# Nanobody recognition of a putative bacterial monooxygenase

The target was a bacterial protein annotated as a putative monooxygenase. Its binding site combined a helical surface with a neighboring β-strand, and the binder was a nanobody (VHH) of 123 residues.

Target sequence: MPLTIIADIRAEAGREDLVHAELAKLVAPTRAEAGCLQYDLHRAHEDGRHFFFYETWEDRDLWQAHMAAPHIASYLAATEGAVASFTVTEMERVA

Starting nanobody: EVQLVESGGGLVQAGGSLRLSCAASGFTVSDYQMGWYRQAPGKQRVVVASIWNEVMIKYSNSVKGRFTISRDNAKNTVYLQMNSLKPEDTAVYYCAKARKLVLNPGEDDADYWGQGTQVTVSS

Modelled complex:
């Protein structure tokens, strides 16, 4: 059963352009991963520090492999101290 | 039933080391974010270390470089190695399972807690 992921990312004030650039670098490598069905980066209209991934994965094991991928490690290193909050919600599509 | 059982606390002199263990049952530790929190007398319970996987490990600034969180998935156990202990590290230490992955988890992000283990660091 496919897994839906919502990743909510908020940049520290003044760090939003860095966070945006580093999040954007994740898109191509993630879409190439096994099991990635959807990986869409969004930026909120009313808060330029607020970013949102809408993701769909074939299963949870493949999503867990993604969370350990080299490009995730690179992102975490490049944005150290620049991300005010990051929350992941796992979901099942019901309609 | 979810259970978290901490062990390894005690009295130690400043500069010493302790290793805390958190044996988990009722769930698989590798499936969730696990954390060590501490509560000093009269203070709120705050996270000191969290682990989701080997890439996503986080420490509070007060313990970075001195404490190491790790896990042994075969034993379903999470550890906190505490080196270069200071009197200000004196607290009850709790193991907790988070409800979901959060970068800087707070007390409200955990859904299950251990009983706590006292760590006392003397001058």
């Amino acid at each position: 059963m496919p897994l839906t992921i919502i990743a909510d990312i908020r940049a520290e004030a003044g760090r939003e352009d860095l966070v945006h650039a580093e999040l954007a670098k994740l898109v191509a490598p993630t879409r190439a991963e096994a099991g990635c069905l959807q990986y869409d980066l969004h930026r909120a209209h009313e808060d330029g520090r607020h970013f949102f991934f809408y993701e769909t994965w074939e299963d949870r094991d493949l999503w867990q492999a993604h969370m350990a991928a080299p490009h995730i490690a690179s992102y975490l290193a490049a944005t150290e101290g620049a991300v005010a909050s990051f929350t992941v919600t796992e979901m099942e599509r019901v309609a | 039933e979810v259970q978290l059982v901490e062990s390894g606390g005690g009295l130690v002199q400043a500069g010493g080391s302790l290793r805390l263990s958190c044996a988990a049952s009722g769930f698989t530790v590798s499936d969730y974010q696990m954390g060590w929190y501490r509560q000093a007398p009269g203070k709120q319970r705050v996270v000191v270390a969290s682990i989701w996987n080997e890439v996503m490990i986080k420490y509070s600034n007060s313990v970075k470089g001195r404490f190491t969180i790790s896990r042994d998935n075969a034993k379903n156990t999470v550890y906190l190695q505490m080196n270069s202990l200071k009197p200000e590290d004196t607290a009850v230490y709790y193991c907790a399972k988070a409800r979901k992955l959060v970068l800087n988890p707070g007390e409200d992000d955990a859904d299950y807690w251990g009983q706590g283990t006292q760590v006392t660091v003397s001058s």

All structures and outcomes described here were computed, and none was measured. Residues are numbered sequentially along each chain, without an antibody numbering scheme.

In the starting model, all three of the nanobody's complementarity-determining regions (CDRs) met the target. In CDR1, Ser30 and Asp31 made backbone hydrogen bonds to target Gln64 and Arg60, respectively, and Asp31 also formed a salt bridge with that arginine. In CDR2, Trp52 rested on target Trp63, and Asn53 hydrogen-bonded to the backbone of target Met67. Binder Val55 lay against target Ala68 and Ala73, and binder Met56 against target Met67, Leu76 and Phe86.

CDR3 followed the strand, with Lys100 beside target Thr87. Binder Leu101 contacted target Phe86 and Val88, while binder Leu103 contacted target Val83 and Phe86. These leucines also made main-chain hydrogen bonds with target Val88 and Phe86, respectively.

Each candidate was built from, and compared with, the incumbent, meaning the best design so far.

## W52D

The W52D candidate ranked far worse than the starting design. Binder Trp52 had leaned on target Trp63, whereas the aspartate variant could not be placed reliably on the target. Exchanging a broad aromatic surface for a small charged group probably removed packing and made this position costly to bury.

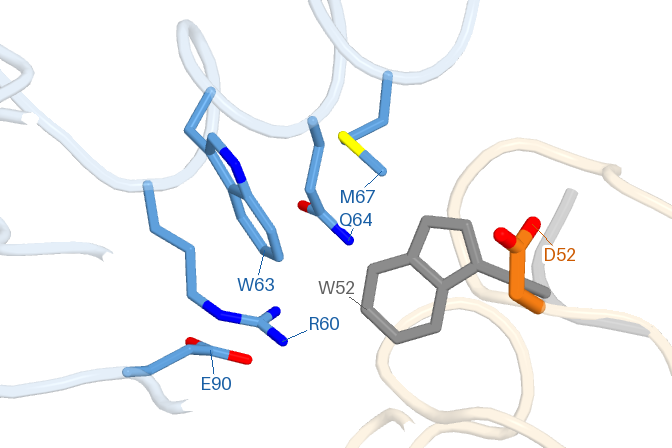
W52D is laid onto the earlier design's pose, with the old side chain gray, the new one orange, and target residues including Trp63 and Met67 blue. Throughout, dashed lines are the polar contacts of just the one model drawn; a bond that most other predictions lack is treated as absent in the text.

## L101P

L101P was predicted to destabilize the complex greatly. The proline was still modelled against target Val88, but the leucine's contact with target Phe86 disappeared. Proline has less reach, restricts the backbone and lacks an amide hydrogen, all plausible liabilities alongside a strand. New contacts from CDR1 and CDR2 to target Gln64, Met67 and Ala68 did not compensate.

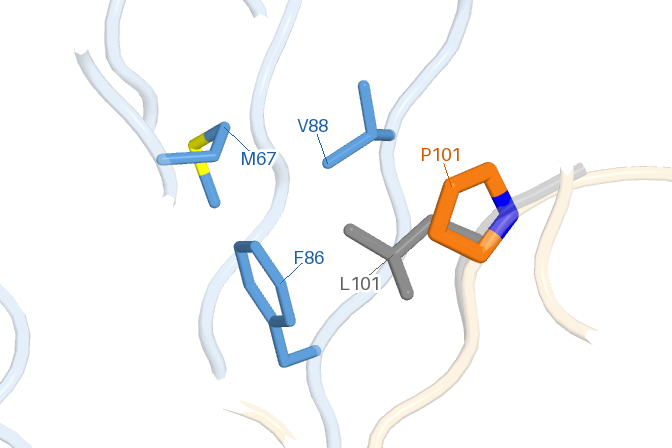
L101P is shown with target Met67, Phe86 and Val88.

## V55L, L101I and L103G

Together, V55L, L101I and L103G had a strongly negative predicted effect. The original residues had touched both the helical surface and the strand, and their replacements yielded no dependable binding arrangement. Glycine removed the side chain that had covered target Val83 and Phe86, a likely cost, but one inseparable from the other mutations.

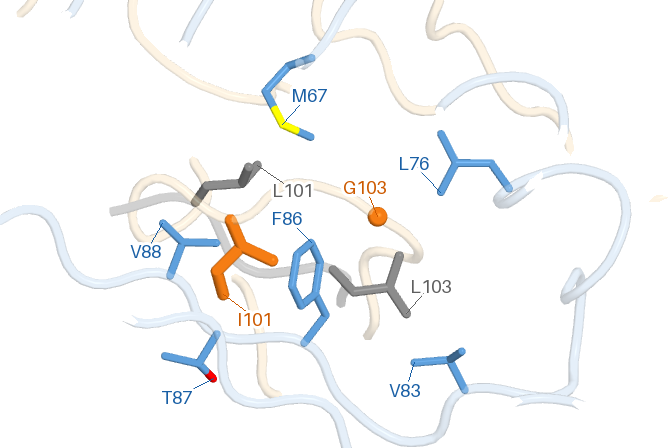
L101I and L103G appear with target residues including Val83, Phe86 and Val88.

## N53R, V55L and L101V

The candidate carrying N53R, V55L and L101V ranked far worse, leaving the starting design as the incumbent. Its position on the target was too uncertain to assign contacts. A long, charged arginine may have been unable to reproduce the hydrogen bond from binder Asn53 to the target Met67 backbone, although altered packing at either hydrophobic position could also have been responsible.

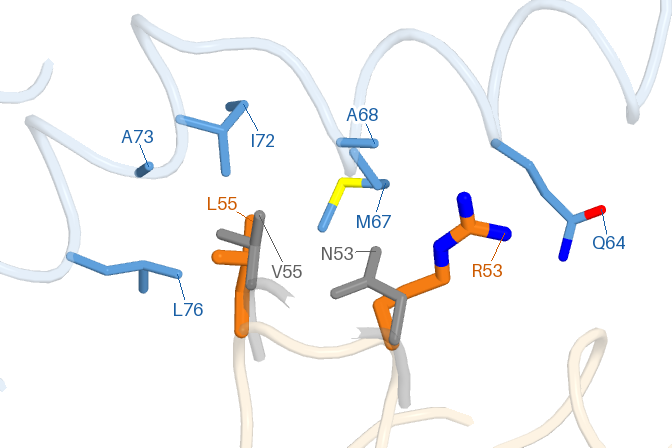
V55L and N53R are drawn with target residues including Met67, Ala68 and Ala73.

## V55I

V55I ranked better and was carried forward. Binder Ile55 preserved the valine's contacts with target Ala68 and Ala73 while reaching Ile72 and Leu76 as well. Isoleucine keeps valine's branch at the β-carbon and extends one arm by a carbon, which apparently filled this nonpolar patch more completely.

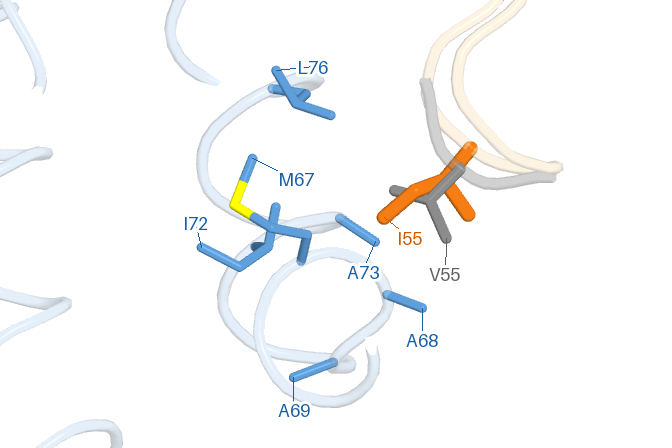
V55I is shown among target residues including Ala68, Ile72, Ala73 and Leu76.

## L101V

Against the new incumbent, the predicted effect of L101V was negative. Valine retained the backbone hydrogen bond and packing with target Val88 but no longer reached Phe86, and binder Lys100 lost its own contact with target Val88. As with proline, the result suggested that this position needed enough length to span both hydrophobic side chains on the strand.

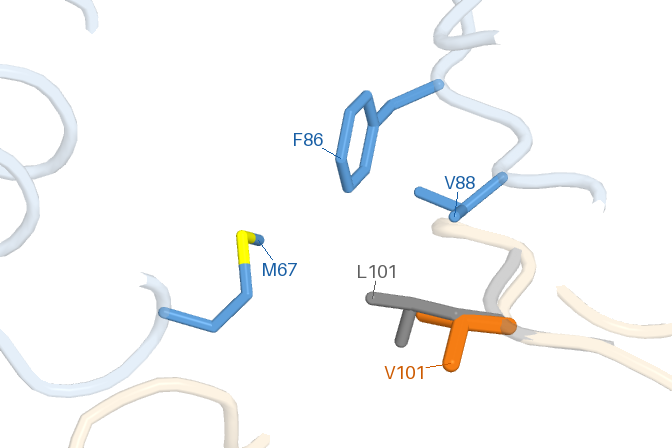
L101V appears beside target Met67, Phe86 and Val88.

## W52F

W52F was predicted to stabilize the complex and joined V55I in the incumbent. Where the tryptophan had rested on target Trp63, binder Phe52 engaged both Trp63 and Met67. The smaller ring may have settled more closely against the helix while preserving the aromatic surface that aspartate had lacked.

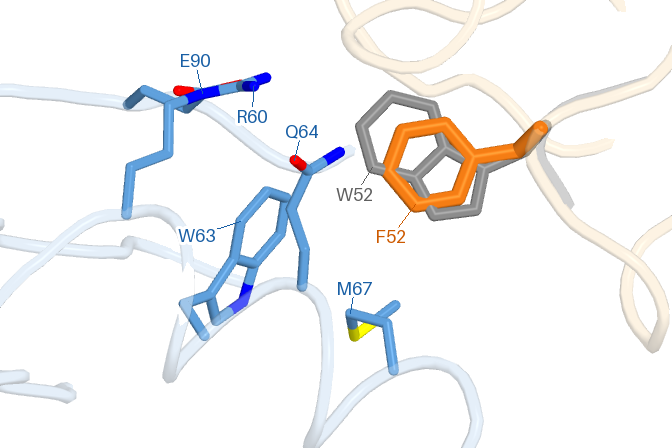
W52F is drawn with target Arg60, Trp63, Gln64, Met67 and Glu90.

## D108E

D108E left the ranking essentially unchanged and was not kept. Neither aspartate nor glutamate at this CDR3 position made lasting contact with the target, so a longer side chain of the same charge presumably had little to act on.

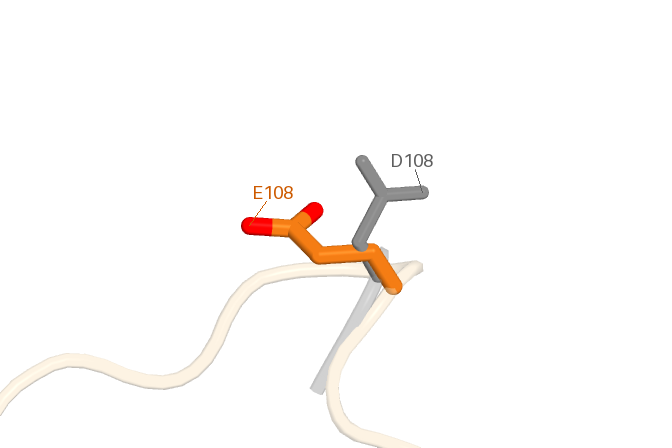
D108E is shown with no target residue close enough to be drawn.

## T28S, V102T and A110V

The combination of T28S, V102T and A110V ranked about level with the incumbent, which stayed in place. Binder positions 28 and 110 had no persistent target contacts before or after, and Thr102, like the valine, only grazed target Phe86 and Thr87. Binder Lys100 gained a hydrogen bond to target Thr89 without an evident net benefit.

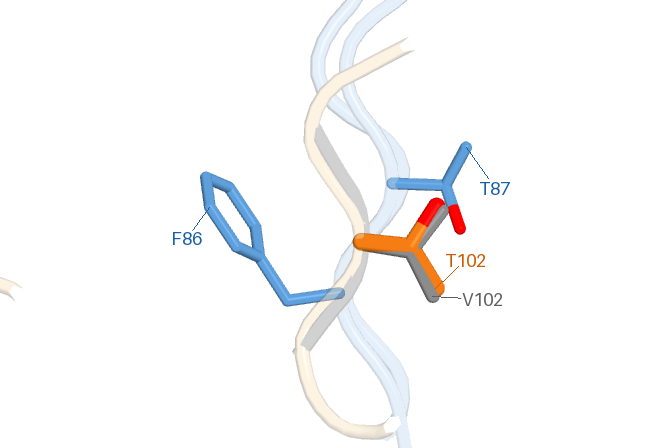
V102T is shown beside target Phe86 and Thr87.

## V102T

On its own, V102T had a neutral predicted effect and was set aside. In this model the threonine hydrogen-bonded to target Thr87 and the backbone of Phe86, residues that valine had merely brushed. Such bonds replace bonds to water, which may explain why they brought no clear advantage.

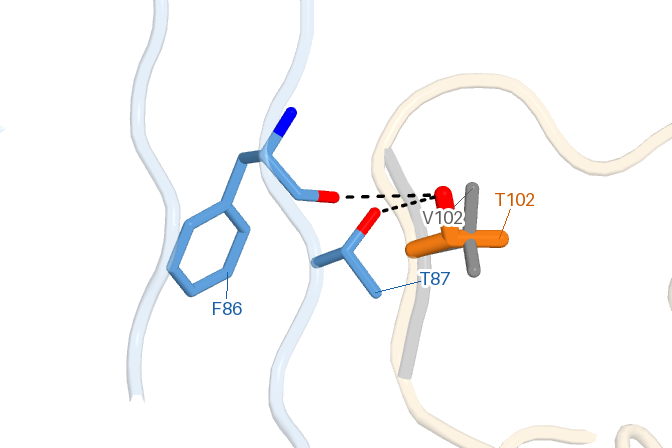
The single mutation V102T appears with target Phe86 and Thr87.

## K58R

K58R made no appreciable difference to the ranking, and the lysine stayed. This CDR2 mutation conserved the positive charge, and neither side chain engaged the target consistently, in keeping with a position outside the interface.

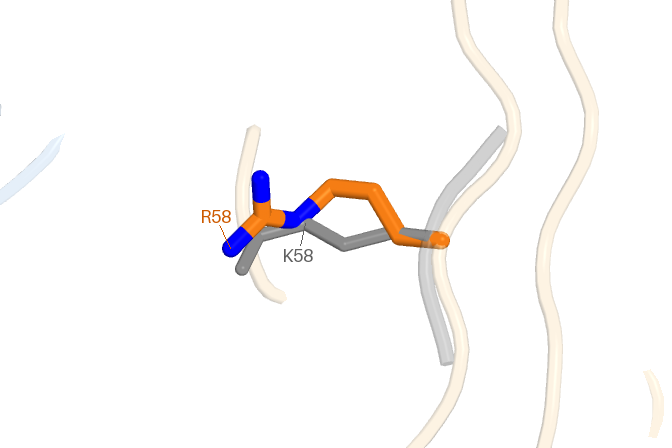
K58R is pictured without target residues, none being near enough to draw.

## I55M, K100M and V102N

Combining I55M, K100M and V102N was predicted to destabilize the complex severely. Binder Met55 kept most of the isoleucine's partners but lost target Leu76. Met100 only skimmed target Val88 and Thr89, whereas lysine had lain against Thr87 and Val88, and binder Asn102 now rested on target Thr87.

Elsewhere, binder Asp31 lost its salt bridge to target Arg60, and binder Leu103 lost contact with target Val83 and Ser85. With both parts of the site disturbed, no single mutation could be blamed.

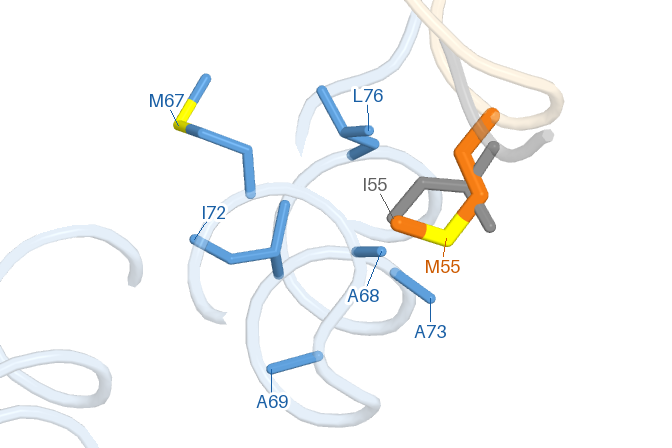
I55M is drawn among target residues including Ala68, Ile72, Ala73 and Leu76.

## L101T, V102K and L103V

With L101T, V102K and L103V, the candidate ranked far worse. The backbone hydrogen bonds to the strand survived, and binder position 102 remained marginal. However, Thr101 lost the leucine's contact with target Phe86, and Val103 fell short of target Val83 and Ser85. Backbone pairing thus seemed insufficient without longer nonpolar side chains over it, although the individual effects were not separated.

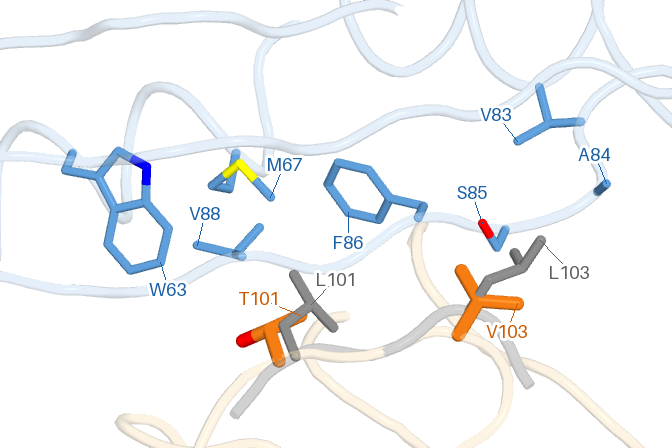
L101T and L103V appear with target residues including Val83, Ser85, Phe86 and Val88.

## A110V

A110V alone ranked about the same as the incumbent and was not adopted. Neither alanine nor the bulkier valine held a contact with the target, so the added nonpolar surface apparently found no partner there.

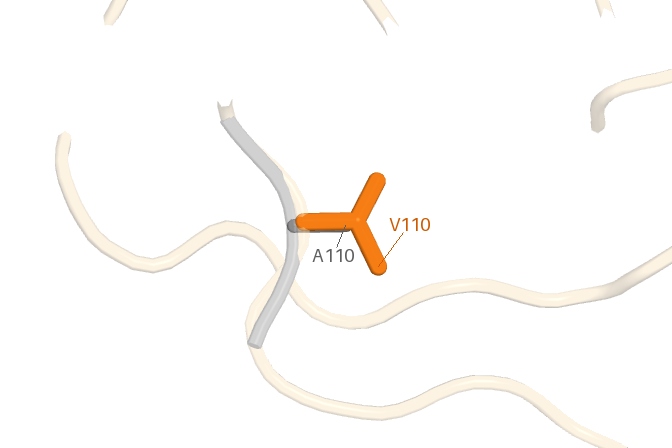
A110V is shown with no target residue within drawing distance.

## I55Y

The predicted effect of I55Y was negative. Tyrosine still touched target Ala68 and Ala73 but gave up Ile72 and Leu76, the very contacts that isoleucine had added. Binder Asp31 also lost its salt bridge to target Arg60 while gaining a backbone hydrogen bond to Gln64. A flat ring with a polar tip probably matched this patch less well than a compact, branched side chain.

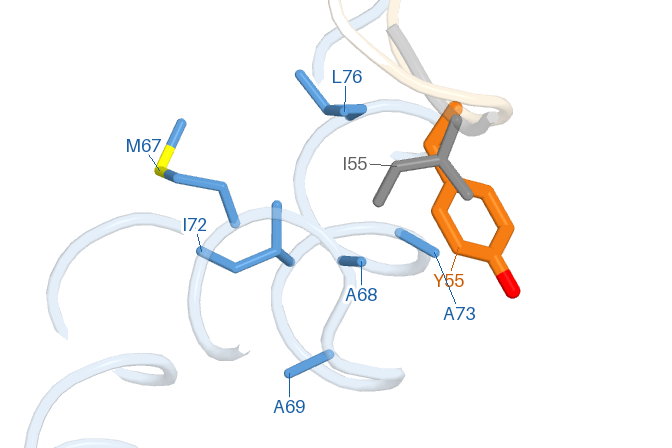
I55Y is pictured with target residues including Ala68, Ile72, Ala73 and Leu76.

## A98P, V102T and A110V

The candidate with A98P, V102T and A110V ranked better, and all three mutations passed into the incumbent. Binder positions 98 and 110 still made no regular target contact, and position 102 still only brushed target Phe86 and Thr87. Binder Lys100 gained packing and a hydrogen bond with target Thr89, while binder Asp31 lost its salt bridge.

These contacts did not clearly explain the result, since the same hydrogen bond had appeared earlier without benefit. V102T and A110V had been neutral singly and together with T28S, which pointed toward A98P, perhaps through stiffening of the base of CDR3. The proline was never tested alone, however, and may have depended on its companions.

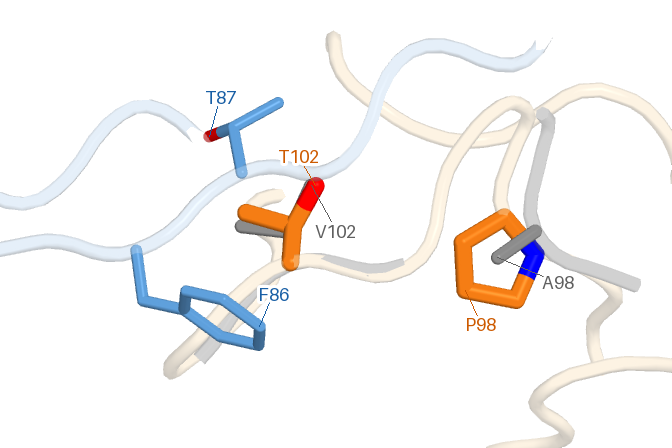
V102T and A98P are shown with target Phe86 and Thr87.

## I55T, L101I and L103F

I55T, L101I and L103F together ranked far worse than the updated incumbent. Binder Thr55 held only target Ala73, losing Ala68, Ile72 and Leu76. Binder Ile101 kept the leucine's contacts and added target Trp63, while Phe103 kept target Val83 and Phe86 but lost Ser85. Nearby, binder Thr102 settled against target Thr87, and Lys100 lost its packing with target Thr89.

Placing a small polar residue on the nonpolar helical patch was a plausible cause, but the strand mutations may also have contributed.

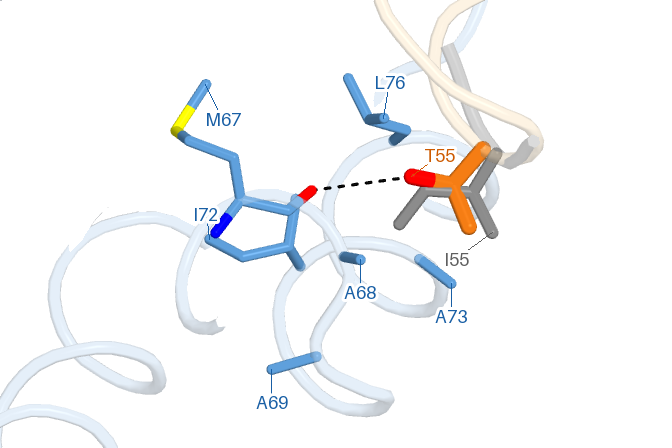
I55T appears among target residues including Ala68, Ile72, Ala73 and Leu76.

## K100F

K100F was predicted to destabilize the complex. Binder Lys100 had stretched along target Thr87, Val88 and Thr89 and hydrogen-bonded to the last of these. Phenylalanine touched both threonines but lost Val88 and the hydrogen bond, and new packing of binder Thr102 against target Thr87 did not offset this. A flexible chain with a polar end appeared to suit this partly polar surface better than a rigid ring.

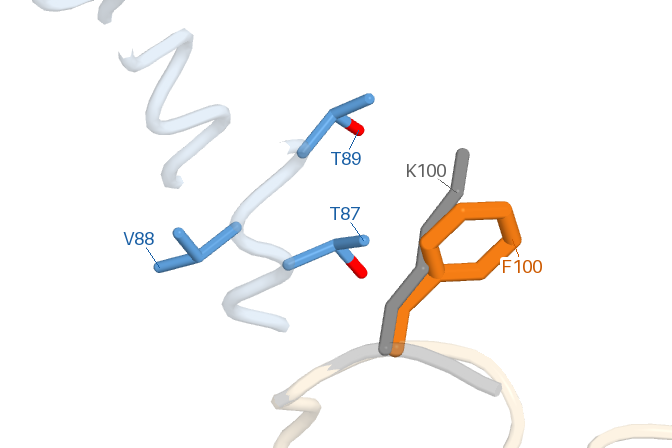
K100F is drawn with target Thr87, Val88 and Thr89.

## S30M

S30M ranked on a par with the incumbent and was not retained. The backbone hydrogen bond from binder Ser30 to target Gln64 gave way to a glancing contact, suggesting that this bond contributed little to predicted binding.

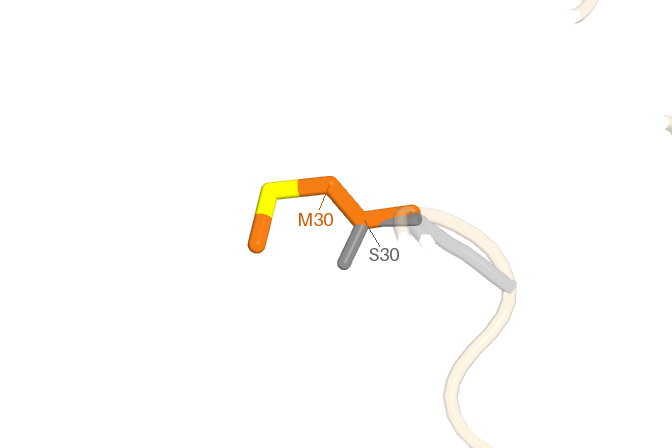
S30M is shown in close-up with no target residue drawn.

## The final design

The best design overall carried W52F, V55I, A98P, V102T and A110V. It ranked far better than the starting nanobody, and its interface was predicted with confidence.

Final nanobody: EVQLVESGGGLVQAGGSLRLSCAASGFTVSDYQMGWYRQAPGKQRVVVASIFNEIMIKYSNSVKGRFTISRDNAKNTVYLQMNSLKPEDTAVYYCAKPRKLTLNPGEDDVDYWGQGTQVTVSS

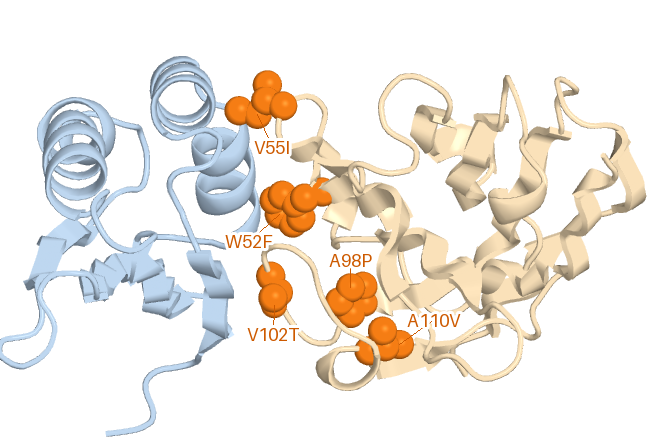
The final complex is shown with the target pale blue, the binder pale orange, and side chains that differ from the start as orange spheres.

## What this target wants from a binder

On the helical surface, the predictions favored nonpolar side chains of matching shape over sheer bulk: binder Phe52 against target Trp63 and Met67, and binder Ile55 against target Ala68, Ile72, Ala73 and Leu76. Binder Asp31, Asn53 and Met56 also contacted this surface, although their individual preferences were not established.

Along the strand, they favored backbone pairing covered by binder Leu101 and Leu103, which together spanned target Val83, Ser85, Phe86 and Val88, with the long, polar-tipped Lys100 reaching target Thr89. Pro98 in the binder was favored in the company of Thr102 and Val110, possibly for reasons of loop shape.

The predictions argued against giving the binder aspartate at position 52, tyrosine at 55, phenylalanine at 100, or proline or valine at 101. Shortening Leu103 was also disfavored, though only tested in combinations. Extra hydrogen bonds at the margin and conservative mutations away from the interface offered little by themselves.